User: A glycine, with no side chain at all, sits amid the methionines and tyrosines of a site on the response regulator FixJ from Zetaproteobacteria.

The target sequence is: MMFHVVDDSEMLREMLVDMIEIYDCNVMTFASASEYLEYVRSDAFKAPSAVLTDVHMPQMSGYEMMEQVLAIDPSIRFAILSGEPDIPARYQDKVCLFLGKPYTGDQIQNMIYIFKQCELNSASPATGEHRLCDRSMFNLPSSCSCPKDACN

The starting 94-residue minibinder is: MSEEEIEELFELIEKALRKLAEKYGEIGKKLLIYFKILKYYYAESKGDNEEPIEKILKKYEEIIEFLENNPEDAEEEIIKKAKELEEEVEKIFS

Co-folded model of the target and the binder:
Amino acid sequence: MMFHVVDDSEMLREMLVDMIEIYDCNVMTFASASEYLEYVRSDAFKAPSAVLTDVHMPQMSGYEMMEQVLAIDPSIRFAILSGEPDIPARYQDKVCLFLGKPYTGDQIQNMIYIFKQCELNSASPATGEHRLCDRSMFNLPSSCSCPKDACN
Amino acid sequence: MSEEEIEELFELIEKALRKLAEKYGEIGKKLLIYFKILKYYYAESKGDNEEPIEKILKKYEEIIEFLENNPEDAEEEIIKKAKELEEEVEKIFS
Repeated sequence: MMFHVVDDSEMLREMLVDMIEIYDCNVMTFASASEYLEYVRSDAFKAPSAVLTDVHMPQMSGYEMMEQVLAIDPSIRFAILSGEPDIPARYQDKVCLFLGKPYTGDQIQNMIYIFKQCELNSASPATGEHRLCDRSMFNLPSSCSCPKDACN
Repeated sequence: MSEEEIEELFELIEKALRKLAEKYGEIGKKLLIYFKILKYYYAESKGDNEEPIEKILKKYEEIIEFLENNPEDAEEEIIKKAKELEEEVEKIFS
């Protein structure tokens, strides 16, 4: 599995890389939204299992970046990393996960597990074996549903 | 402890935890993840939490020594100690 991490803090990028690699997943990192969008628009782009992005980045927020990426490939899954307690209402139906800082070890483990299940469900939609995604620890309103069919 | 000594201790413990993660599966991976979170928050605090951090690092050393001396018998005790460490880390940085 491949994750893409977009965060303007080198320290946060390195922490997320280390945590993702502990679970034997691959990761690419990007220091800005514009850097990631250049990659997404390039011939080298390969879609990840999920994108993990910070909200507050210079020049373009993670939410604005997410909207542009989803306009190119609406199947891409997003986890939003935020210091704010709540996700803005207009983005609730576009994100798979919302993680508040500071992160817990259980949140990171469960995030990886959920995206592994989403990947498996997408690869085998005809099998009828579809695991429910428990998002209760990810700071989303209880009324919020997963935007991707494989996560439901 | 000096900042340099704390940083050296972080590196020694991380090396040992990577070894334990290979041997003890899920519990070893959890200990390593909690340690990486602790390392991140220590760097963010810029030394404001040195005394609580030193106590947690000593508890990690105790867990590592316990596992090295009792590799076969201790899974339930290790799970308990790992949960206690997670709670202590969260309290420091909540």

How do they meet?

Expert: Every structure and outcome here is a computed prediction, not a laboratory finding. The binder's second helix lies across the target's M11, M15, M19, I22, Y23 and that glycine, G105, with the acidic D18, D24 and D106 nearby.

User: Binder K36, in helix 2, forms a salt bridge with target D18. Say whether K36V raises binding.

Expert: It does in the prediction, and this becomes the working design. V36 rests against target D18 and M19, while binder K39 takes over the salt bridge and Y40 hydrogen-bonds to D18. Binder Y41 loses its contacts, but a compact nonpolar group beside M19 seems to outweigh that.

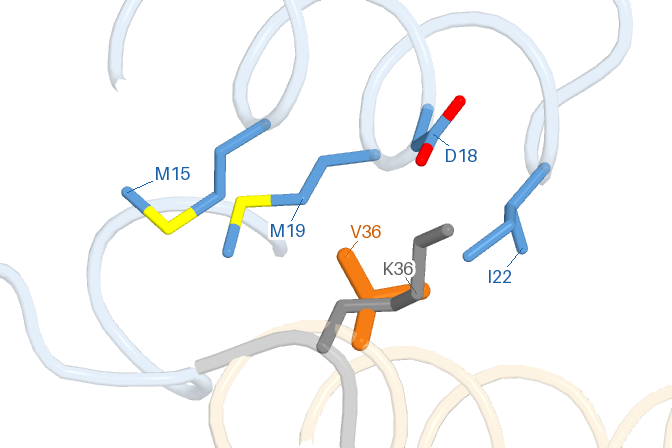
K36V is shown with the old side chain gray, the new one orange, and target M15, D18, M19 and I22 blue. These views use one predicted model apiece and draw its polar contacts as dashes; the text follows the consensus of the predictions, so the two can differ.

User: Binder R18, in helix 1, grazes target I22, and K29, in helix 2, lies against I22 and Y23. Judge R18K+K29Y: does binding drop?

Expert: Yes, predicted binding drops sharply. K18 has no stable contact, Y29 keeps the same neighbors, and binder Y40 loses target M11. A ring may fit here less well than flexible lysine, but either swap could be responsible.

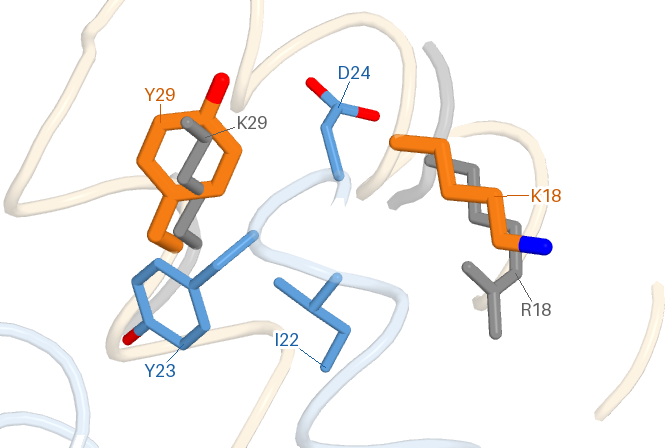
R18K+K29Y is shown with target I22, Y23 and D24.

User: Binder Y34 sits on target G105 and hydrogen-bonds to the backbone of G105 and D106. Would Y34W improve the working design?

Expert: No, it is a lateral change in modelled binding, so tyrosine stays. W34 covers target T104 and G105, and binder I33 reaches target I108. Extra packing may offset the lost hydrogen bonds.

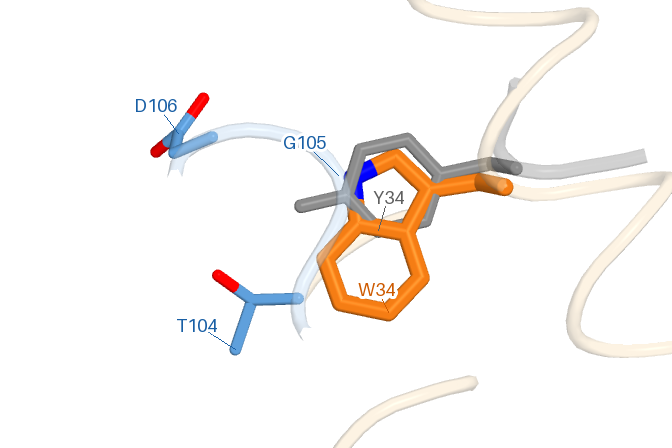
Y34W is shown with target T104, G105 and D106.

User: Thinking about K29S, shortening the lysine that lies along target I22 and Y23. Worth it?

Expert: Probably not; binding is predicted to fall. Serine keeps Y23 but loses I22, presumably because it is too short to span both.

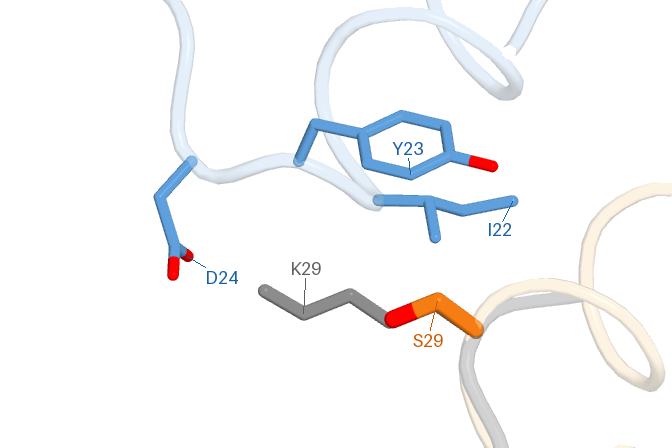
K29S appears beside target I22, Y23 and D24.

User: Binder E26 only brushes target Y23 and Q109. Explain what E26K+K29I does, again replacing the lysine on I22 and Y23.

Expert: It severely impairs predicted binding. The binder cannot be placed reliably, so there are no contacts to explain the loss or separate the swaps.

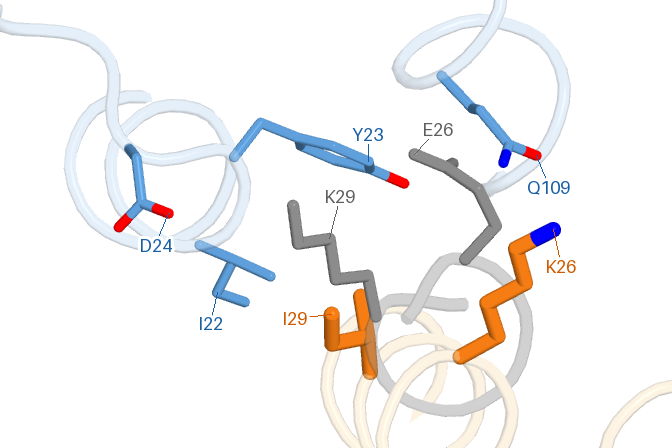
E26K+K29I is shown with target I22, Y23, D24 and Q109.

User: Binder K30, in helix 2, has a salt bridge to target D106. How would K30S change engagement?

Expert: It strengthens computed engagement and joins the working design. Serine trades the salt bridge for a hydrogen bond to target Q109. A short polar side chain may lose less freedom on binding than lysine does.

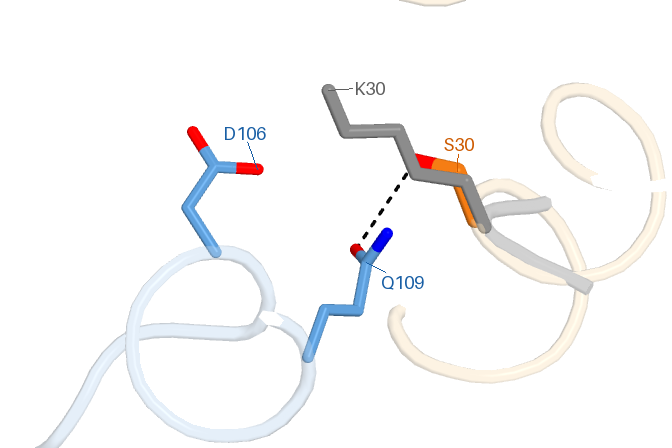
K30S appears beside target D106 and Q109.

User: Midway along helix 2, binder I33 touches target M19, I22, Y23, G105 and Q109, while I37 touches M19. Say whether I33L+I37M raises binding.

Expert: It is predicted to, and both swaps carry forward. L33 exchanges target Y23 for I108, M37 adds G105, and binder K29 regains a salt bridge to target D24 present in the starting design. Without isoleucine's branch near the backbone, these side chains may settle better over the glycine, though neither earns the credit alone.

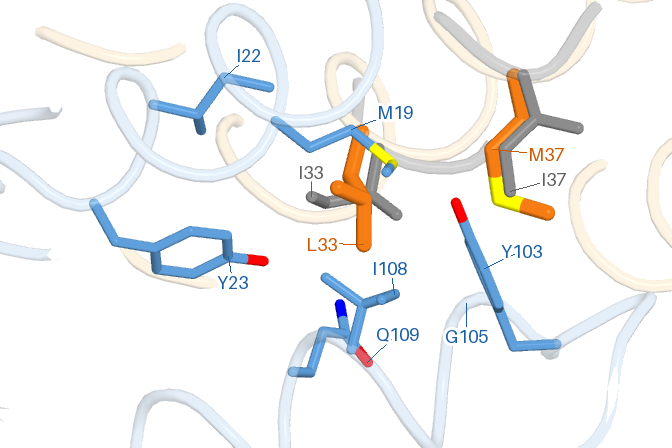
I33L+I37M is shown with target residues including M19, I22, G105 and I108.

User: Binder E90, in helix 4, leans on target T104. Judge E90D: does binding drop?

Expert: No, modelled binding holds steady, and E90 stays. Aspartate keeps T104 and adds a hydrogen bond to the target's G105 backbone, while binder L33 shifts from target I22 to Y23. These small changes may cancel.

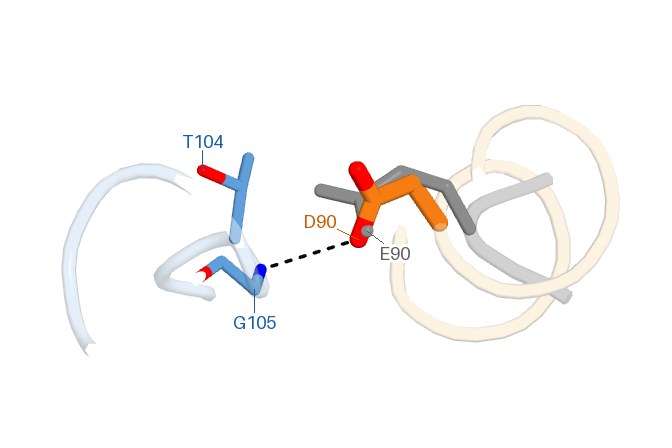
E90D appears beside target T104 and G105.

User: Binder K29 now touches target I22 and Y23 and pairs with D24. Would K29F improve the working design?

Expert: No, it is a large predicted setback. Phenylalanine keeps I22 and Y23 but cannot pair with D24, and binder S30 and L33 both lose target Q109. Taken together, the swaps here suggest that lysine supplies both a long, flexible stem and a positive charge near D24.

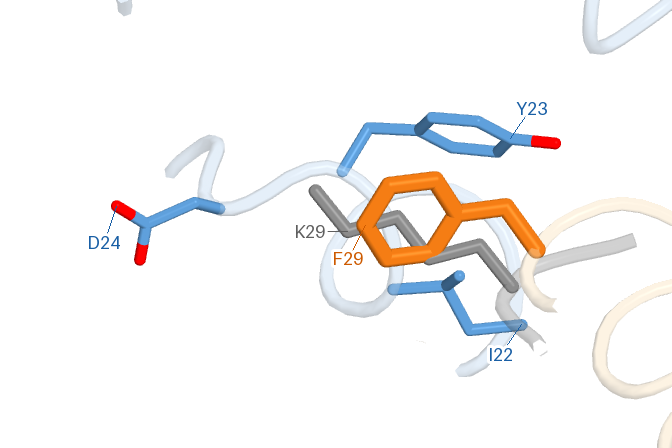
K29F is shown with target I22, Y23 and D24.

User: Thinking about E26D, where the binder just skims target Y23. Worth it?

Expert: Not for binding; no change is expected, so E26 stays. D26 makes no lasting contact, suggesting a peripheral position. Binder M37 gains target T104, and binder Y40 bonds to the target's E14 backbone, without evident benefit.

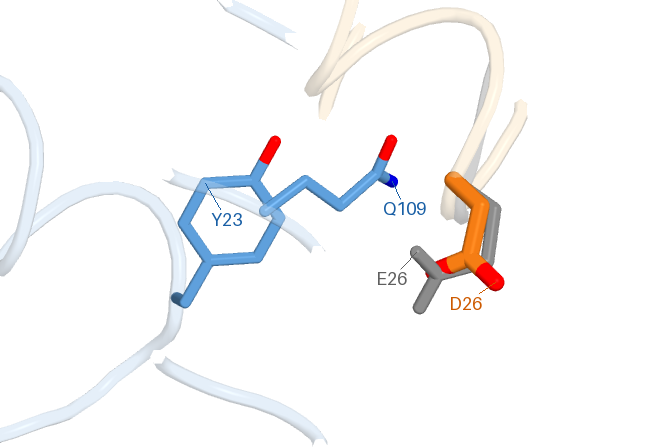
E26D is shown with target Y23 and Q109.

User: Binder M37 lies against target M19 and G105. Explain what M37S does.

Expert: It greatly impairs computed binding. Serine hardly reaches M19, and hydrogen bonds from binder S30 to target Q109 and binder Y34 to target D106 disappear. Removing nonpolar bulk probably leaves a gap that unsettles the neighbors.

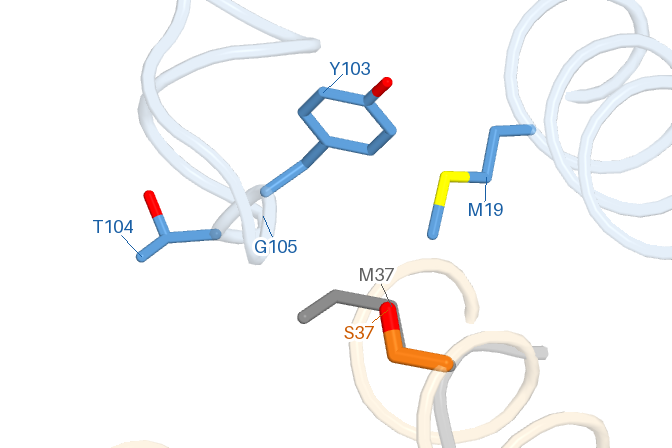
M37S appears with target M19, Y103, T104 and G105.

User: Binder Y34 covers target G105 and bonds to D106; binder Y40 touches target M11, E14, M15 and D18, bonding to the last. How would Y34H+Y40M change engagement?

Expert: It weakens predicted engagement greatly. H34 keeps G105 without the hydrogen bonds, M40 touches only target L12 and M15, and binder K39 loses its bridge to D18. The lost polar links are a plausible cause, though the blame cannot be divided between the swaps.

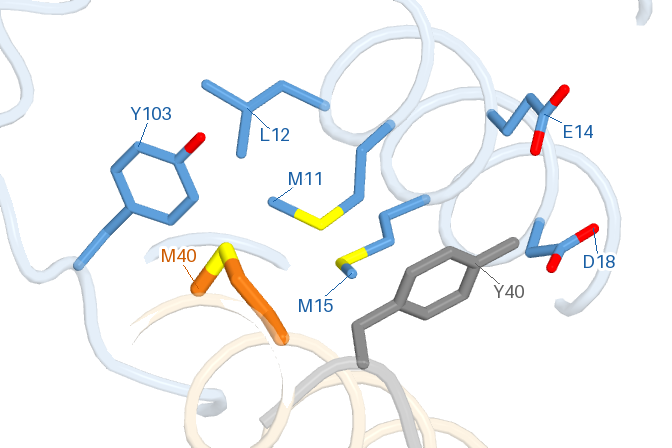
Y40M is shown with target residues including M11, L12, M15 and D18.

User: Binder F93, in helix 4, makes glancing contact with target P102. Say whether F93V raises binding.

Expert: It does in the prediction, so it enters the working design. V93 has no persistent target contact, while binder Y40 gains a hydrogen bond to the target's E14 backbone. That bond also appears with E26D, to no advantage, so the contacts do not explain this gain.

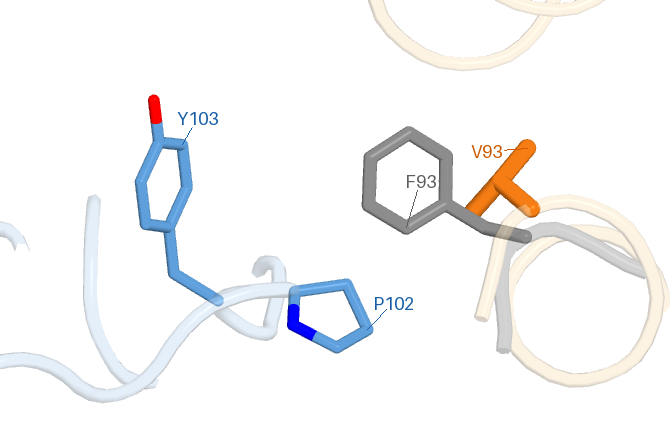
F93V is shown with target P102 and Y103.

User: Binder E90 now touches target T104 and bonds to the G105 backbone. Judge E90D in this setting: does binding drop?

Expert: No, it is expected to hold steady, and glutamate stays. Aspartate preserves both contacts, so either acid seems to serve. Binder M37 gains target M19 and T104, while binder L33 loses target I22.

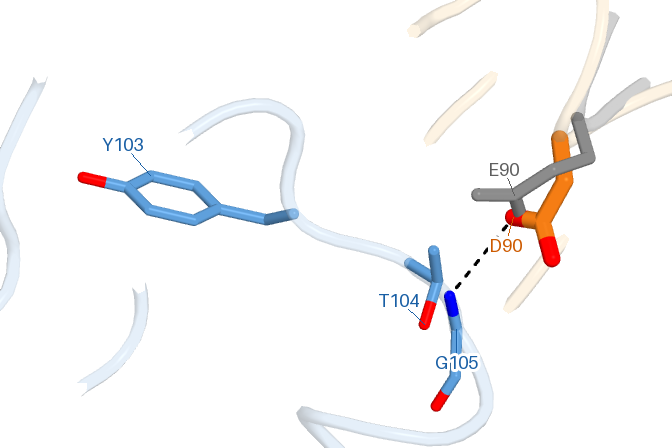
E90D appears with target Y103, T104 and G105.

User: Binder E44, late in helix 2, rests on target M11. Would E44A be an improvement?

Expert: No, it is a sideways move in predicted binding and is not kept. Alanine scarcely reaches M11, suggesting that this contact contributes little.

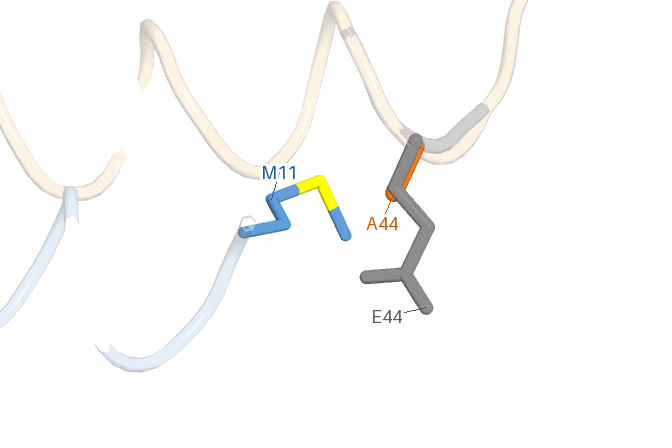
E44A is shown beside target M11.

User: Thinking about L33M, where the binder's leucine meets target M19, I22, G105, I108 and Q109. Worth it?

Expert: Probably not; binding is predicted to fall. Methionine trades I22 for target Y23, and binder E90 loses its bond to G105. Leucine's branched tip may fit better, although losing I22 cannot be the whole reason, since the E90D designs tolerate that.

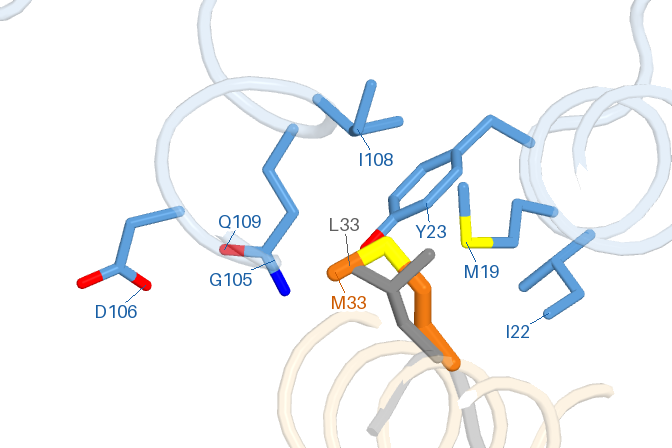
L33M is shown with target residues including M19, I22, Y23 and G105.

User: Binder E26 now has no stable target contact. Explain what E26D does here.

Expert: It leaves modelled binding unchanged and is not adopted. Aspartate also makes no regular contact, so shortening this side chain while keeping its charge probably matters little.

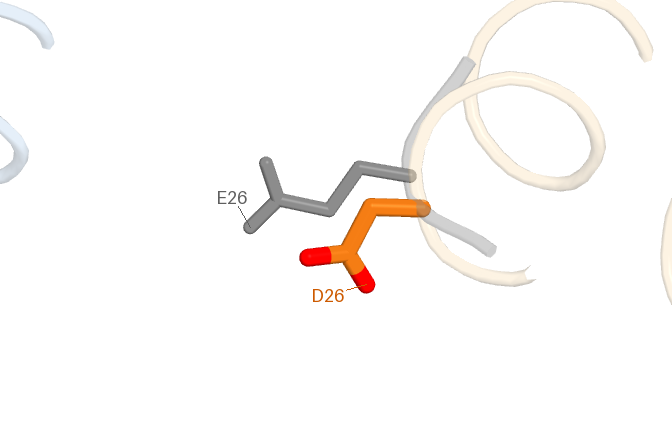
E26D is shown with no target residue close enough to draw.

User: Which design comes out best overall?

Expert: The one carrying K30S+I33L+K36V+I37M+F93V. It is predicted to bind far better than the start, with a confidently modelled interface.

Its sequence is: MSEEEIEELFELIEKALRKLAEKYGEIGKSLLLYFVMLKYYYAESKGDNEEPIEKILKKYEEIIEFLENNPEDAEEEIIKKAKELEEEVEKIVS

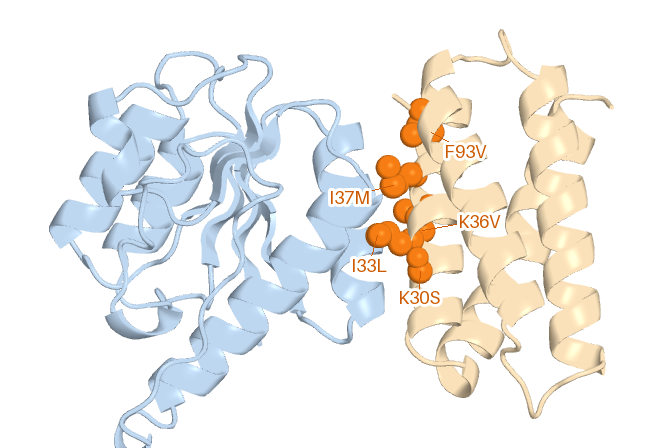
The final complex shows the target pale blue, the binder pale orange, and side chains changed from the start as orange spheres.

User: What does this target want from a binder?

Expert: The predictions favor a helix presenting a nonpolar center to target M19, I22, G105 and I108. On the binder, that means L32 at the edge, leucine at 33, compact valine at 36 and methionine's reach at 37.

Around that center they favor polar links from binder to target: lysine at 29 across I22 and Y23 to D24, serine at 30 to Q109, tyrosine at 34 to D106, lysine at 39 and tyrosine at 40 to D18, and either acid at 90 to the G105 backbone. Binder positions 26 and 44 tolerate shortening, 34 accepts tryptophan, and valine is preferred at 93 for unclear reasons.

The predictions argue against replacing binder K29, shrinking 37 to serine, putting methionine at 33, or giving up the tyrosines at 34 and 40 together.